A nanobody against a bacterial nucleotidyltransferase domain protein

The surface covered by the binder in this case lay near the C-terminus of the target, where the end of a helix led into a beta strand and then a long loop. The target was a polymerase beta nucleotidyltransferase domain-containing protein from Sphingobacteriaceae, possibly a single domain of it, and the binder was a nanobody (VHH) of 124 residues. All structures and effects described here were computed from models of the interface, and none was measured.

Target sequence: MTDYLKIVKEIILKRVPLRDYSVFLFGSRARATNHDKSDIDVGVWGNAPLSKFLKSDLQDELDESIVPYKIDVIDFYKASDEFKAQALQKIEIWSLSKDSKLNSEASPKL

Starting nanobody: QVQLQESGGGLVQAGGSLRLSCATSTHTSGSYIVAWFRQAPGKEREFVAVLLWEGGRTDYANSVKNRFTISRDNAKNTVYLQMNSLKPEDTAVYYCAALEGNIFTILAEYYNNWGQGTQVTVSS

Predicted complex (target, then binder):
Amino acid sequence: MTDYLKIVKEIILKRVPLRDYSVFLFGSRARATNHDKSDIDVGVWGNAPLSKFLKSDLQDELDESIVPYKIDVIDFYKASDEFKAQALQKIEIWSLSKDSKLNSEASPKL
Amino acid sequence: QVQLQESGGGLVQAGGSLRLSCATSTHTSGSYIVAWFRQAPGKEREFVAVLLWEGGRTDYANSVKNRFTISRDNAKNTVYLQMNSLKPEDTAVYYCAALEGNIFTILAEYYNNWGQGTQVTVSS
């Protein structure tokens, strides 16, 4: 059984500057509500926007991989507060930066 | 296999303060989260606060933000909830919960280790 999440994780963690950005899985796969063809949603969050060239290169490598599902890499610096609140209700942390905004005020309402 | 024991509940007047403790028995060297939830009679259990043990990151329900503080004491393997400016609406049984691994969540259904609860009653 091919572990596609491990492949995605390895690609992303190799390219993202982990001192500056936290990386985490979110969406249906993090909540275990996914179906077989669900997107793989990966959040990246630091104190500045992710470089557009880095994001483009990362997406190209993911698209060229054997992973058969859509992989969305979302820059949480740019995301709306409502999106962050919903997405951060449950995540799987792949790398945690000391200065990351992951522990910021994007708290979901209950 | 984390065992959790809450303490520090009681009766307090509105505007007062109370500190809850959640003693953890042991944990692996890996990451885990500890959270507080509360449940008033006839209501669903609601999220209060969470602490990611690695790094000490926290999050809070909007209803308690700036009044409650979650913290930890690594030497005692204990998590605290400092509750200030208490209101009658804070009256509930408070539960400590934990989840091992690199998961961060405010959703009660994902926590697999729970304490037995401690009653907090805030009188007017």

Residues are numbered sequentially along each chain, without an antibody numbering scheme. All mutations were in the binder, and each design was built on the current lead and compared with it. The starting nanobody was the first lead, although it could not be placed on the target with confidence.

The first design carried I106W in the binder's CDR3, where Ile106 had no established partner. The predicted effect on binding was a probable impairment. The position of the complex remained uncertain, so no contact could explain the cost of the large indole ring, and the mutation was dropped.

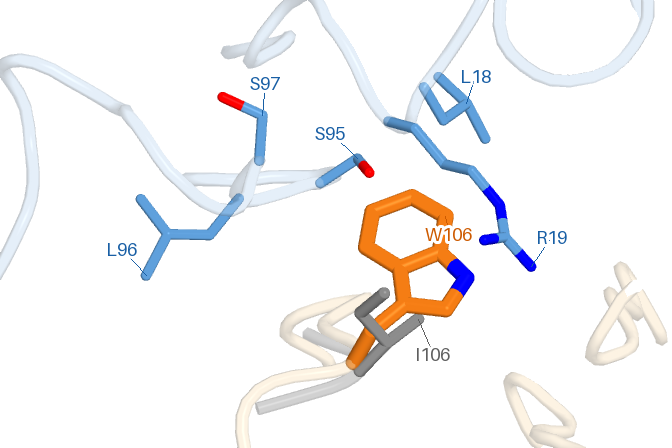
I106W near target Leu18, Arg19 and Ser95 to Ser97, with the old binder laid onto the new pose and the old side chain in gray, the new one in orange and target residues in blue. Throughout, dashed lines are the polar contacts of just the one model drawn; the text goes by what most predictions agree on, which may be fewer bonds.

F104M and Y110F changed two CDR3 aromatics whose contacts were likewise unknown. Grafting them onto the current lead loosened its predicted grip. One traded a ring for a flexible chain and the other removed a hydroxyl, but without a reliable pose neither could be blamed. Both were discarded.

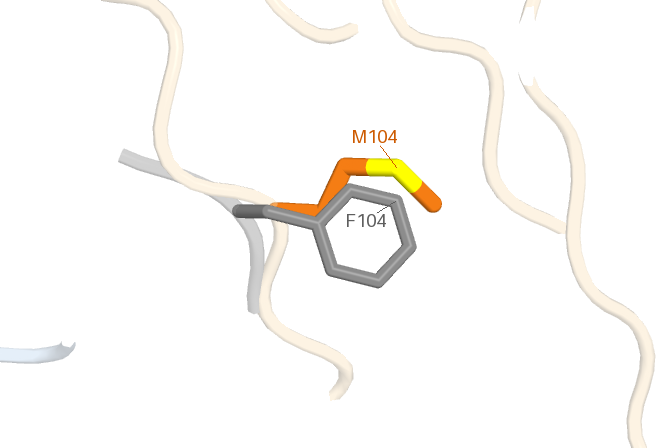
F104M, with no target residue close enough to be drawn.

L107R put a positive charge in place of Leu107, another CDR3 residue with no assignable contact. It left the modelled hold looser. The binder still had no settled position, the cause stayed unknown, and leucine was retained.

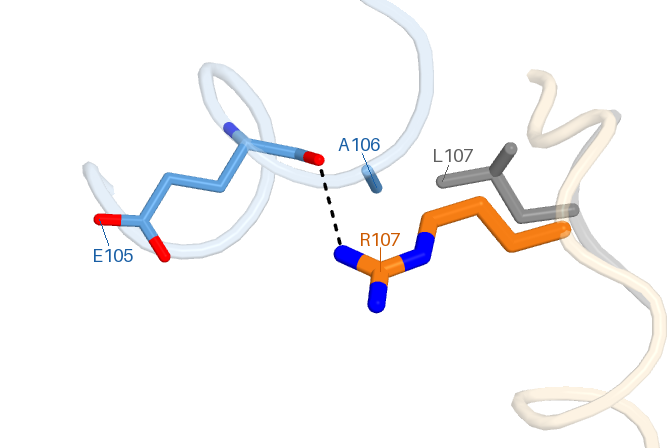
L107R beside target Glu105 and Ala106.

T105L, I106F and L107P rewrote three consecutive CDR3 residues, none with a known partner. The computed result was a probable impairment, and the set was not kept. Greasier side chains and a restrictive proline produced no trustworthy complex in which to look for a reason.

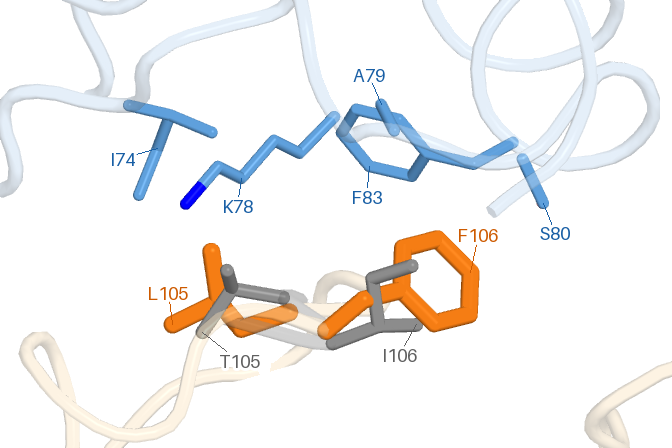
I106F and T105L near target Ile74, Lys78, Ala79, Ser80 and Phe83.

I103P replaced Ile103 of CDR3, whose contacts were also undefined. Introducing it weakened the predicted grip, and the starting nanobody remained the lead. Proline removes a backbone hydrogen-bond donor and limits the shapes of a loop, but the pose was too uncertain to show whether this mattered.

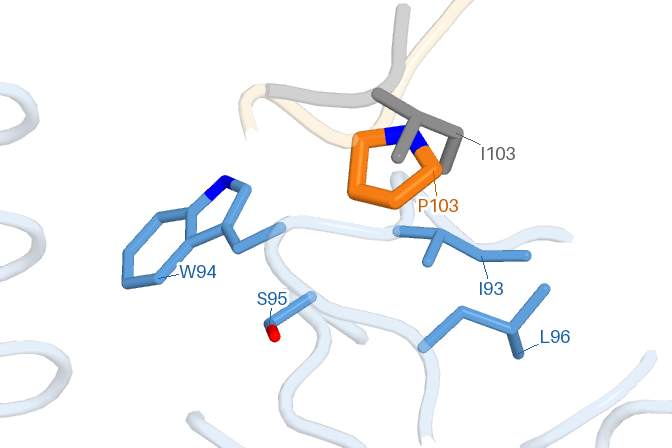
I103P beside target Ile93, Trp94, Ser95 and Leu96.

T58Q lengthened a polar side chain in CDR2, where Thr58 had no identifiable partner. It left the predicted hold far tighter, and this design became the current lead. The binder now had a defined pose, in which Gln58 only grazed target Ala106, Ser107 and Pro108. So light a contact did not explain so large a gain.

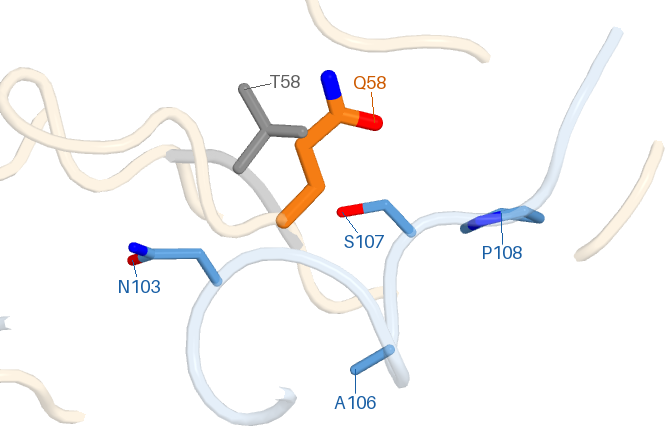
T58Q with target Asn103, Ala106, Ser107 and Pro108.

F104Y, T105S and I106Y returned to CDR3. In the lead, binder Phe104 and Ile106 lay against target Ile91 and Gln89, respectively, and each was joined to its partner by main-chain hydrogen bonding. Binder Thr105 bonded to the backbone of Gln89 and rested on target Lys90. The prediction was a severe impairment, and the mutations were rejected. No reliable pose survived. The original residues seemed to pair with the target like an added beta strand, which the loss of threonine's strand-favoring branch or the extra bulk at 106 could have disturbed, though the effects were not separable.

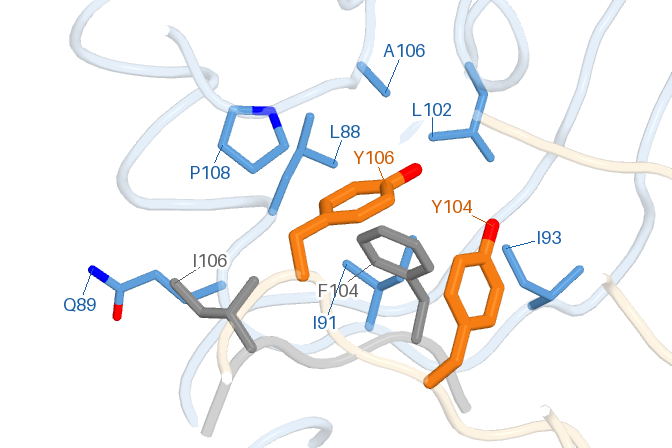
F104Y and I106Y among target residues including Leu88, Gln89, Ile91 and Ile93.

L52Y, N102T and L107F spanned CDR2 and CDR3. Binder Leu52 had nestled against target Ile93 and Leu96. Binder Asn102 had lain on Ile93, bonding to its backbone through both main chain and side chain, while Leu107 had brushed target Gln89 and Lys90. Grafting the three onto the lead loosened its modelled grip, so they were set aside. The binder adopted a different pose, with Tyr52 and the backbone of Thr102 hydrogen-bonded to target Lys9, and Phe107 against target Arg19, Ser97 and Lys98. These contacts apparently made a poor substitute for the strand pairing.

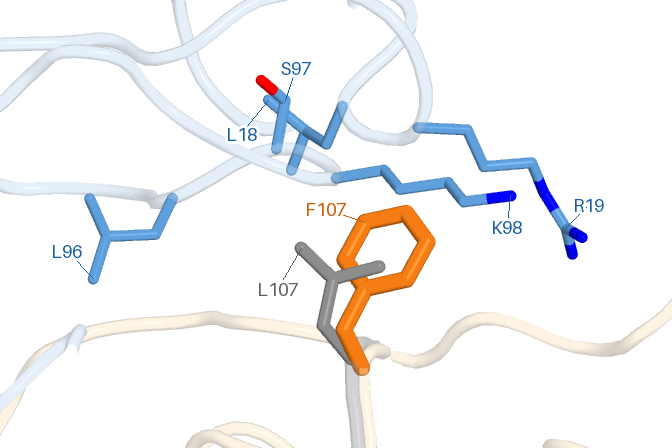
L107F near target Leu18, Arg19, Leu96, Ser97 and Lys98, with the old binder laid onto the new pose.

N102S, made alone, shortened the asparagine that lay on target Ile93 and bonded to its backbone. It left the expected hold far looser, and the complex could no longer be placed reliably. Serine could in principle form the same main-chain bond, so the loss probably reflected the reach and packing of the asparagine side chain. Asn102 was kept.

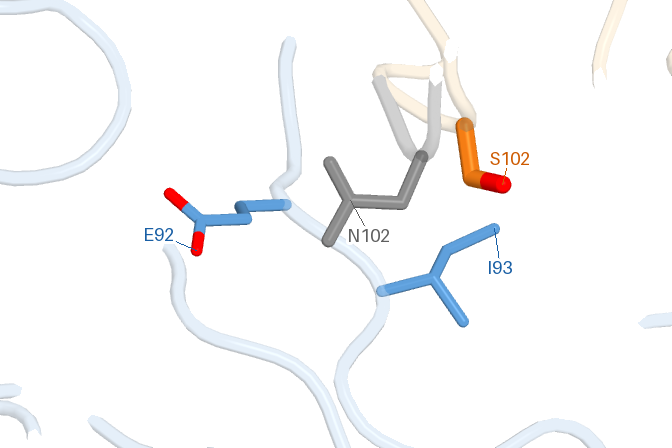
N102S beside target Glu92 and Ile93.

R57W and Y110S came next. Binder Arg57, in CDR2, had lain along target Leu102 and Asn103 and hydrogen-bonded to the backbone of Leu102. Binder Tyr110 had leaned on target Lys90 and bonded to the backbone of target Arg31. The pair was a probable improvement in computed binding and gave the new lead. Trp57 spread over target Ile91, Ile93, Leu96 and Asn103, and Ser110 hydrogen-bonded to Lys90. Elsewhere, binder Gln58 settled on Ala106 and Leu107 on Lys90, while Glu54 lost touch with Leu96. Either the covering of hydrophobic surface or the closer fit around the lysine could have accounted for the gain.

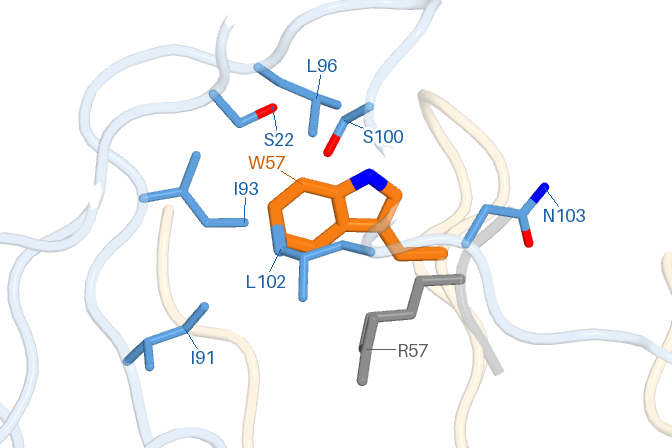
R57W among target Ser22, Ile91, Ile93, Leu96, Ser100, Leu102 and Asn103.

T105D and S110T altered two binder neighbors of target Lys90: Thr105, which rested on it and bonded to the Gln89 backbone, and Ser110, which hydrogen-bonded to it. Adding them slackened the predicted grip, and neither was carried forward. Asp105 formed a salt bridge with Lys90 but lacked the bond to Gln89, and Thr110 made no lasting contact. The pose shifted, bringing binder Phe47 onto target Leu110 and Phe104 onto Gln89, while binder Ile103 and Leu107 left Lys90 and Gln58 left Ala106. An exposed salt bridge was evidently not enough to repay the lost hydrogen bonds and packing.

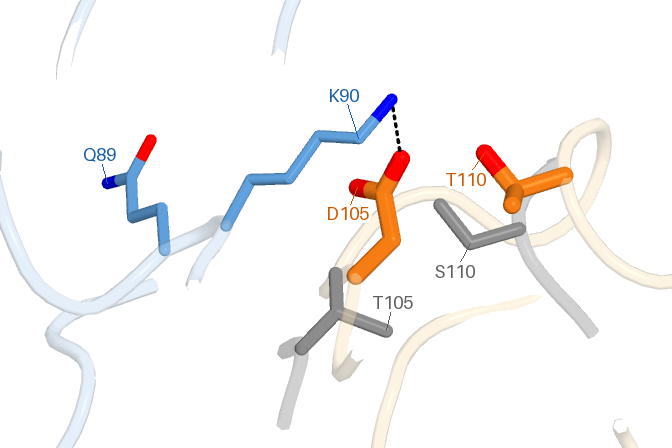
T105D and S110T beside target Gln89 and Lys90.

S31L changed a CDR1 serine that had made no consistent contact with the target. It left the modelled hold tighter and was adopted into the lead. Leu31 reached target Ile93, so the likely benefit was the burial of hydrophobic surface that the small, polar serine had not covered.

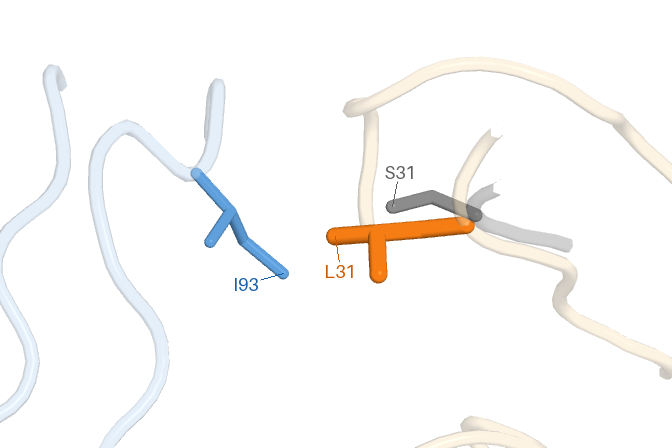
S31L beside target Ile93.

G56Y, Q58K and I103E were made together. In this lead, Gly56 and Gln58 of CDR2 had no persistent partners, whereas binder Ile103 lay across target Lys90 and Glu92. The forecast was a severe impairment of binding, and the lead stood. In a shifted pose, Tyr56 met target Lys101 and Lys58 bonded through its backbone to target Ser104, but Glu103 made only glancing contact with Lys90 and Ile91. Exchanging hydrophobic packing for a negative charge near Glu92 was a plausible cause, although the CDR2 mutations may have contributed.

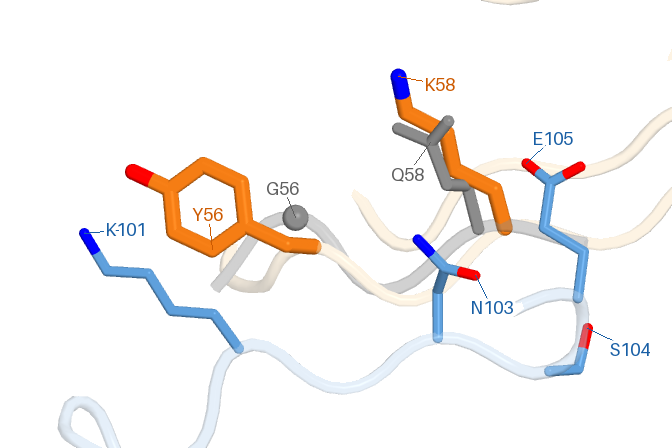
Q58K and G56Y near target Lys101, Asn103, Ser104 and Glu105.

W57R, F104Y and I106L followed. Binder Trp57 had by then been touching target Ser22, Phe24, Ile91, Leu96 and Ser100, while Phe104 and Ile106 lay against Ile91 and Gln89 and paired with their backbones. Grafting these mutations onto the lead improved its predicted grip, and all were carried forward. The pose shifted, and Arg57 recovered its contacts with target Leu102 and Asn103, including the bond to the Leu102 backbone. Tyr104 behaved as phenylalanine had, and Leu106 kept the main-chain bond without the packing on Gln89. The contacts singled out no cause, but tryptophan at 57 was evidently dispensable and tyrosine at 104 acceptable in this setting.

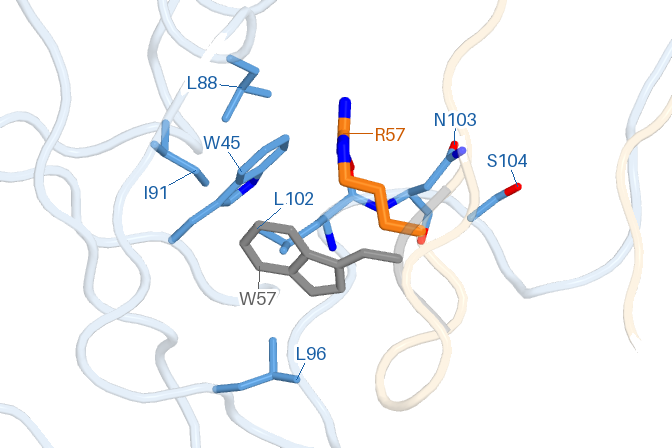
W57R among target Trp45, Leu88, Ile91, Leu96, Leu102, Asn103 and Ser104.

L52S, G55H and I103Y involved binder Leu52, which sat against target Leu96, Gly55, which skimmed the same residue, and Ile103, which spanned target Lys90 and Glu92. They left the computed hold far looser and were abandoned. No dependable pose remained. Serine may have uncovered Leu96, and histidine or tyrosine may have crowded the interface, but the design could not distinguish these possibilities.

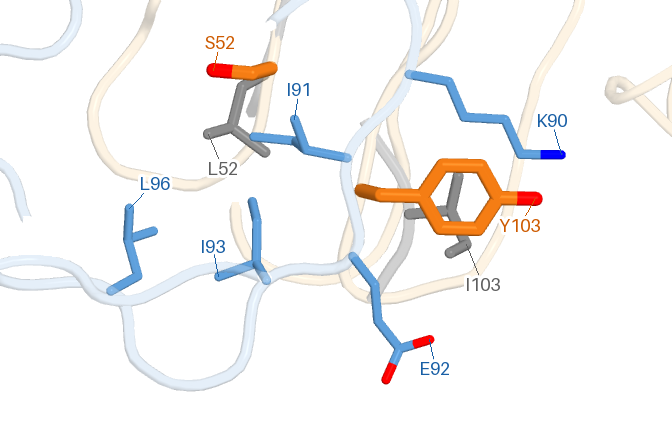
I103Y and L52S near target Lys90 to Ile93 and Leu96.

L52V, N102T and L106N replaced binder Leu52 on target Leu96, Asn102, which now lay on Glu92 and paired with the Ile93 backbone, and Leu106, which paired with the Gln89 backbone. The predicted effect was a severe impairment, and the lead was unchanged. The binder again lost any defined placement. Both ends of the paired segment had been altered and a hydrophobic contact shortened. The result was consistent with the earlier sensitivity of Asn102, without isolating it.

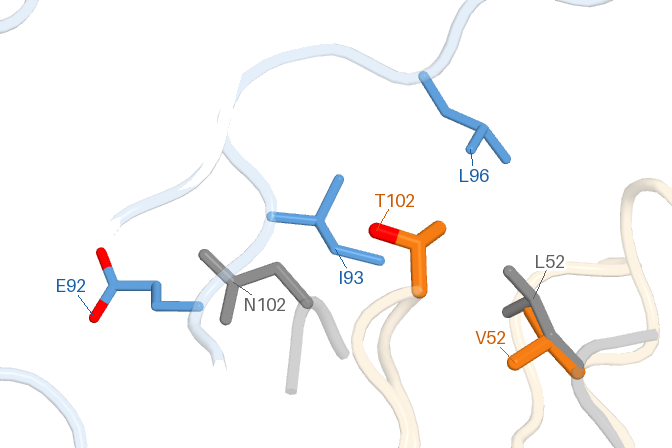
N102T and L52V near target Glu92, Ile93 and Leu96.

S110Y restored the original tyrosine in place of the serine that hydrogen-bonded to target Lys90. On the current lead it loosened the modelled grip, so serine stayed. Tyr110 again leaned on Lys90 and bonded to the backbone of target Arg31, and binder Asn102 regained its side-chain bond to Ile93, but binder Leu107 came away from Lys90. This single reversal suggested that serine had contributed to the earlier gain, probably by bonding to the lysine while leaving room for Leu107.

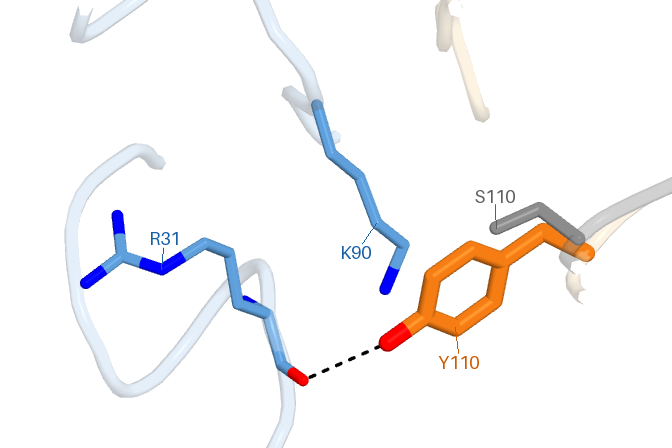
S110Y with target Arg31 and Lys90.

Q58T reversed the mutation at Gln58, which was lightly touching target Ala106, Ser107 and Pro108. It left the predicted hold about as it was, and the lead kept its glutamine. Thr58 still brushed Ala106 and Ser107. The position that had mattered so much in the starting nanobody now mattered little, perhaps because the other mutations sufficed to maintain the pose.

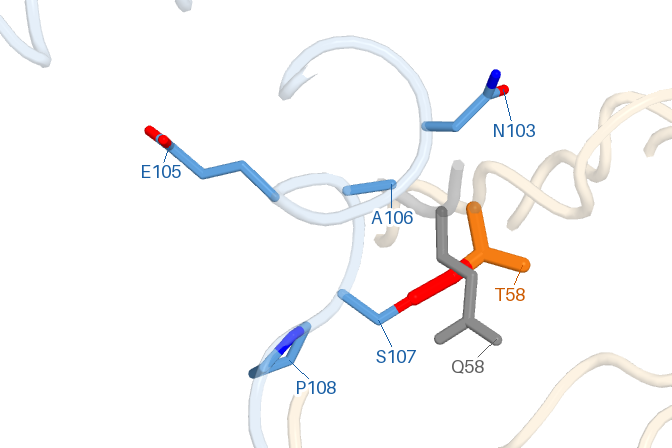
Q58T near target Asn103 and Glu105 to Pro108.

S110R exchanged the serine bonded to target Lys90 for a long, positively charged residue. The computed outcome was a severe impairment, and the mutation was rejected. No credible pose was left. Arginine would have brought both bulk and like charge next to the lysine, and either could have upset the fit.

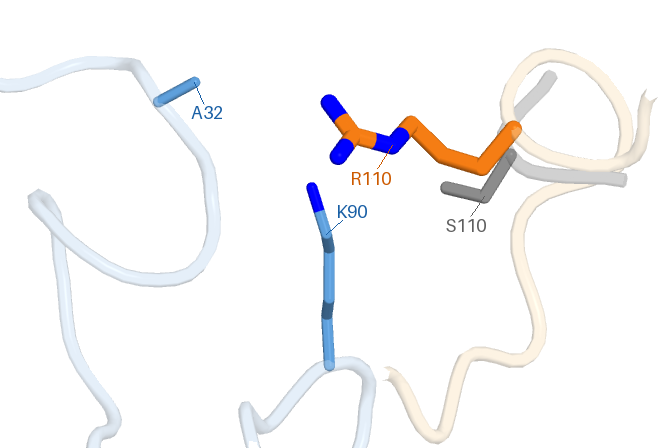
S110R near target Ala32 and Lys90.

The best design overall was the lead formed by W57R, F104Y and I106L. It differed from the starting nanobody by S31L, T58Q, F104Y, I106L and Y110S, and was predicted to bind far better, with a confidently modelled interface.

Final nanobody: QVQLQESGGGLVQAGGSLRLSCATSTHTSGLYIVAWFRQAPGKEREFVAVLLWEGGRQDYANSVKNRFTISRDNAKNTVYLQMNSLKPEDTAVYYCAALEGNIYTLLAESYNNWGQGTQVTVSS

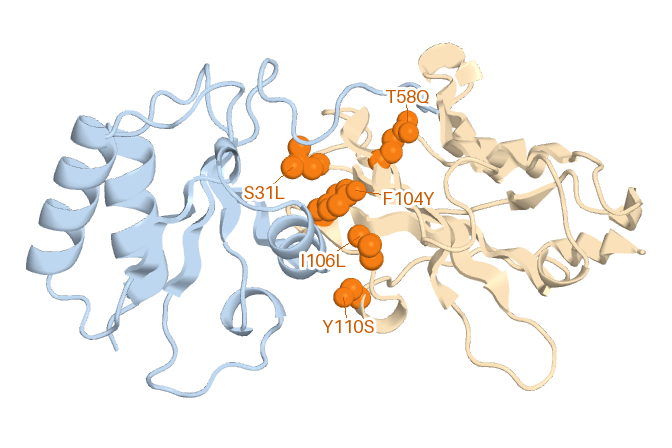
The whole final complex, with the target in pale blue, the binder in pale orange and the side chains that differ from the start as orange spheres.

The predictions favored a binder that laid CDR3 along target Gln89 to Ile93, with the main chains of binder residues 102, 104 and 106 bonded to Ile93, Ile91 and Gln89. Asparagine was preferred at 102, either phenylalanine or tyrosine served at 104, and either isoleucine or leucine at 106. Target Lys90 was best surrounded by uncharged binder residues: Ile103 and Leu107 for packing, Thr105 for packing and a bond to the Gln89 backbone, and a small Ser110 for a direct hydrogen bond. The hydrophobic patch at target Ile93 and Leu96 suited leucines at binder positions 31 and 52. Binder Arg57 reached the target's loop at Leu102 and Asn103, while position 58 accepted glutamine or threonine once the rest was in place.

The predictions disfavored shortening Asn102 to serine and placing tyrosine or arginine at 110. With less certainty, since the mutations came in groups, they also argued against acidic residues at 103 or 105 and against smaller side chains at 52. New contacts, even a salt bridge, were not predicted to help when they came at the expense of the backbone bonds along the strand or the packing around Lys90.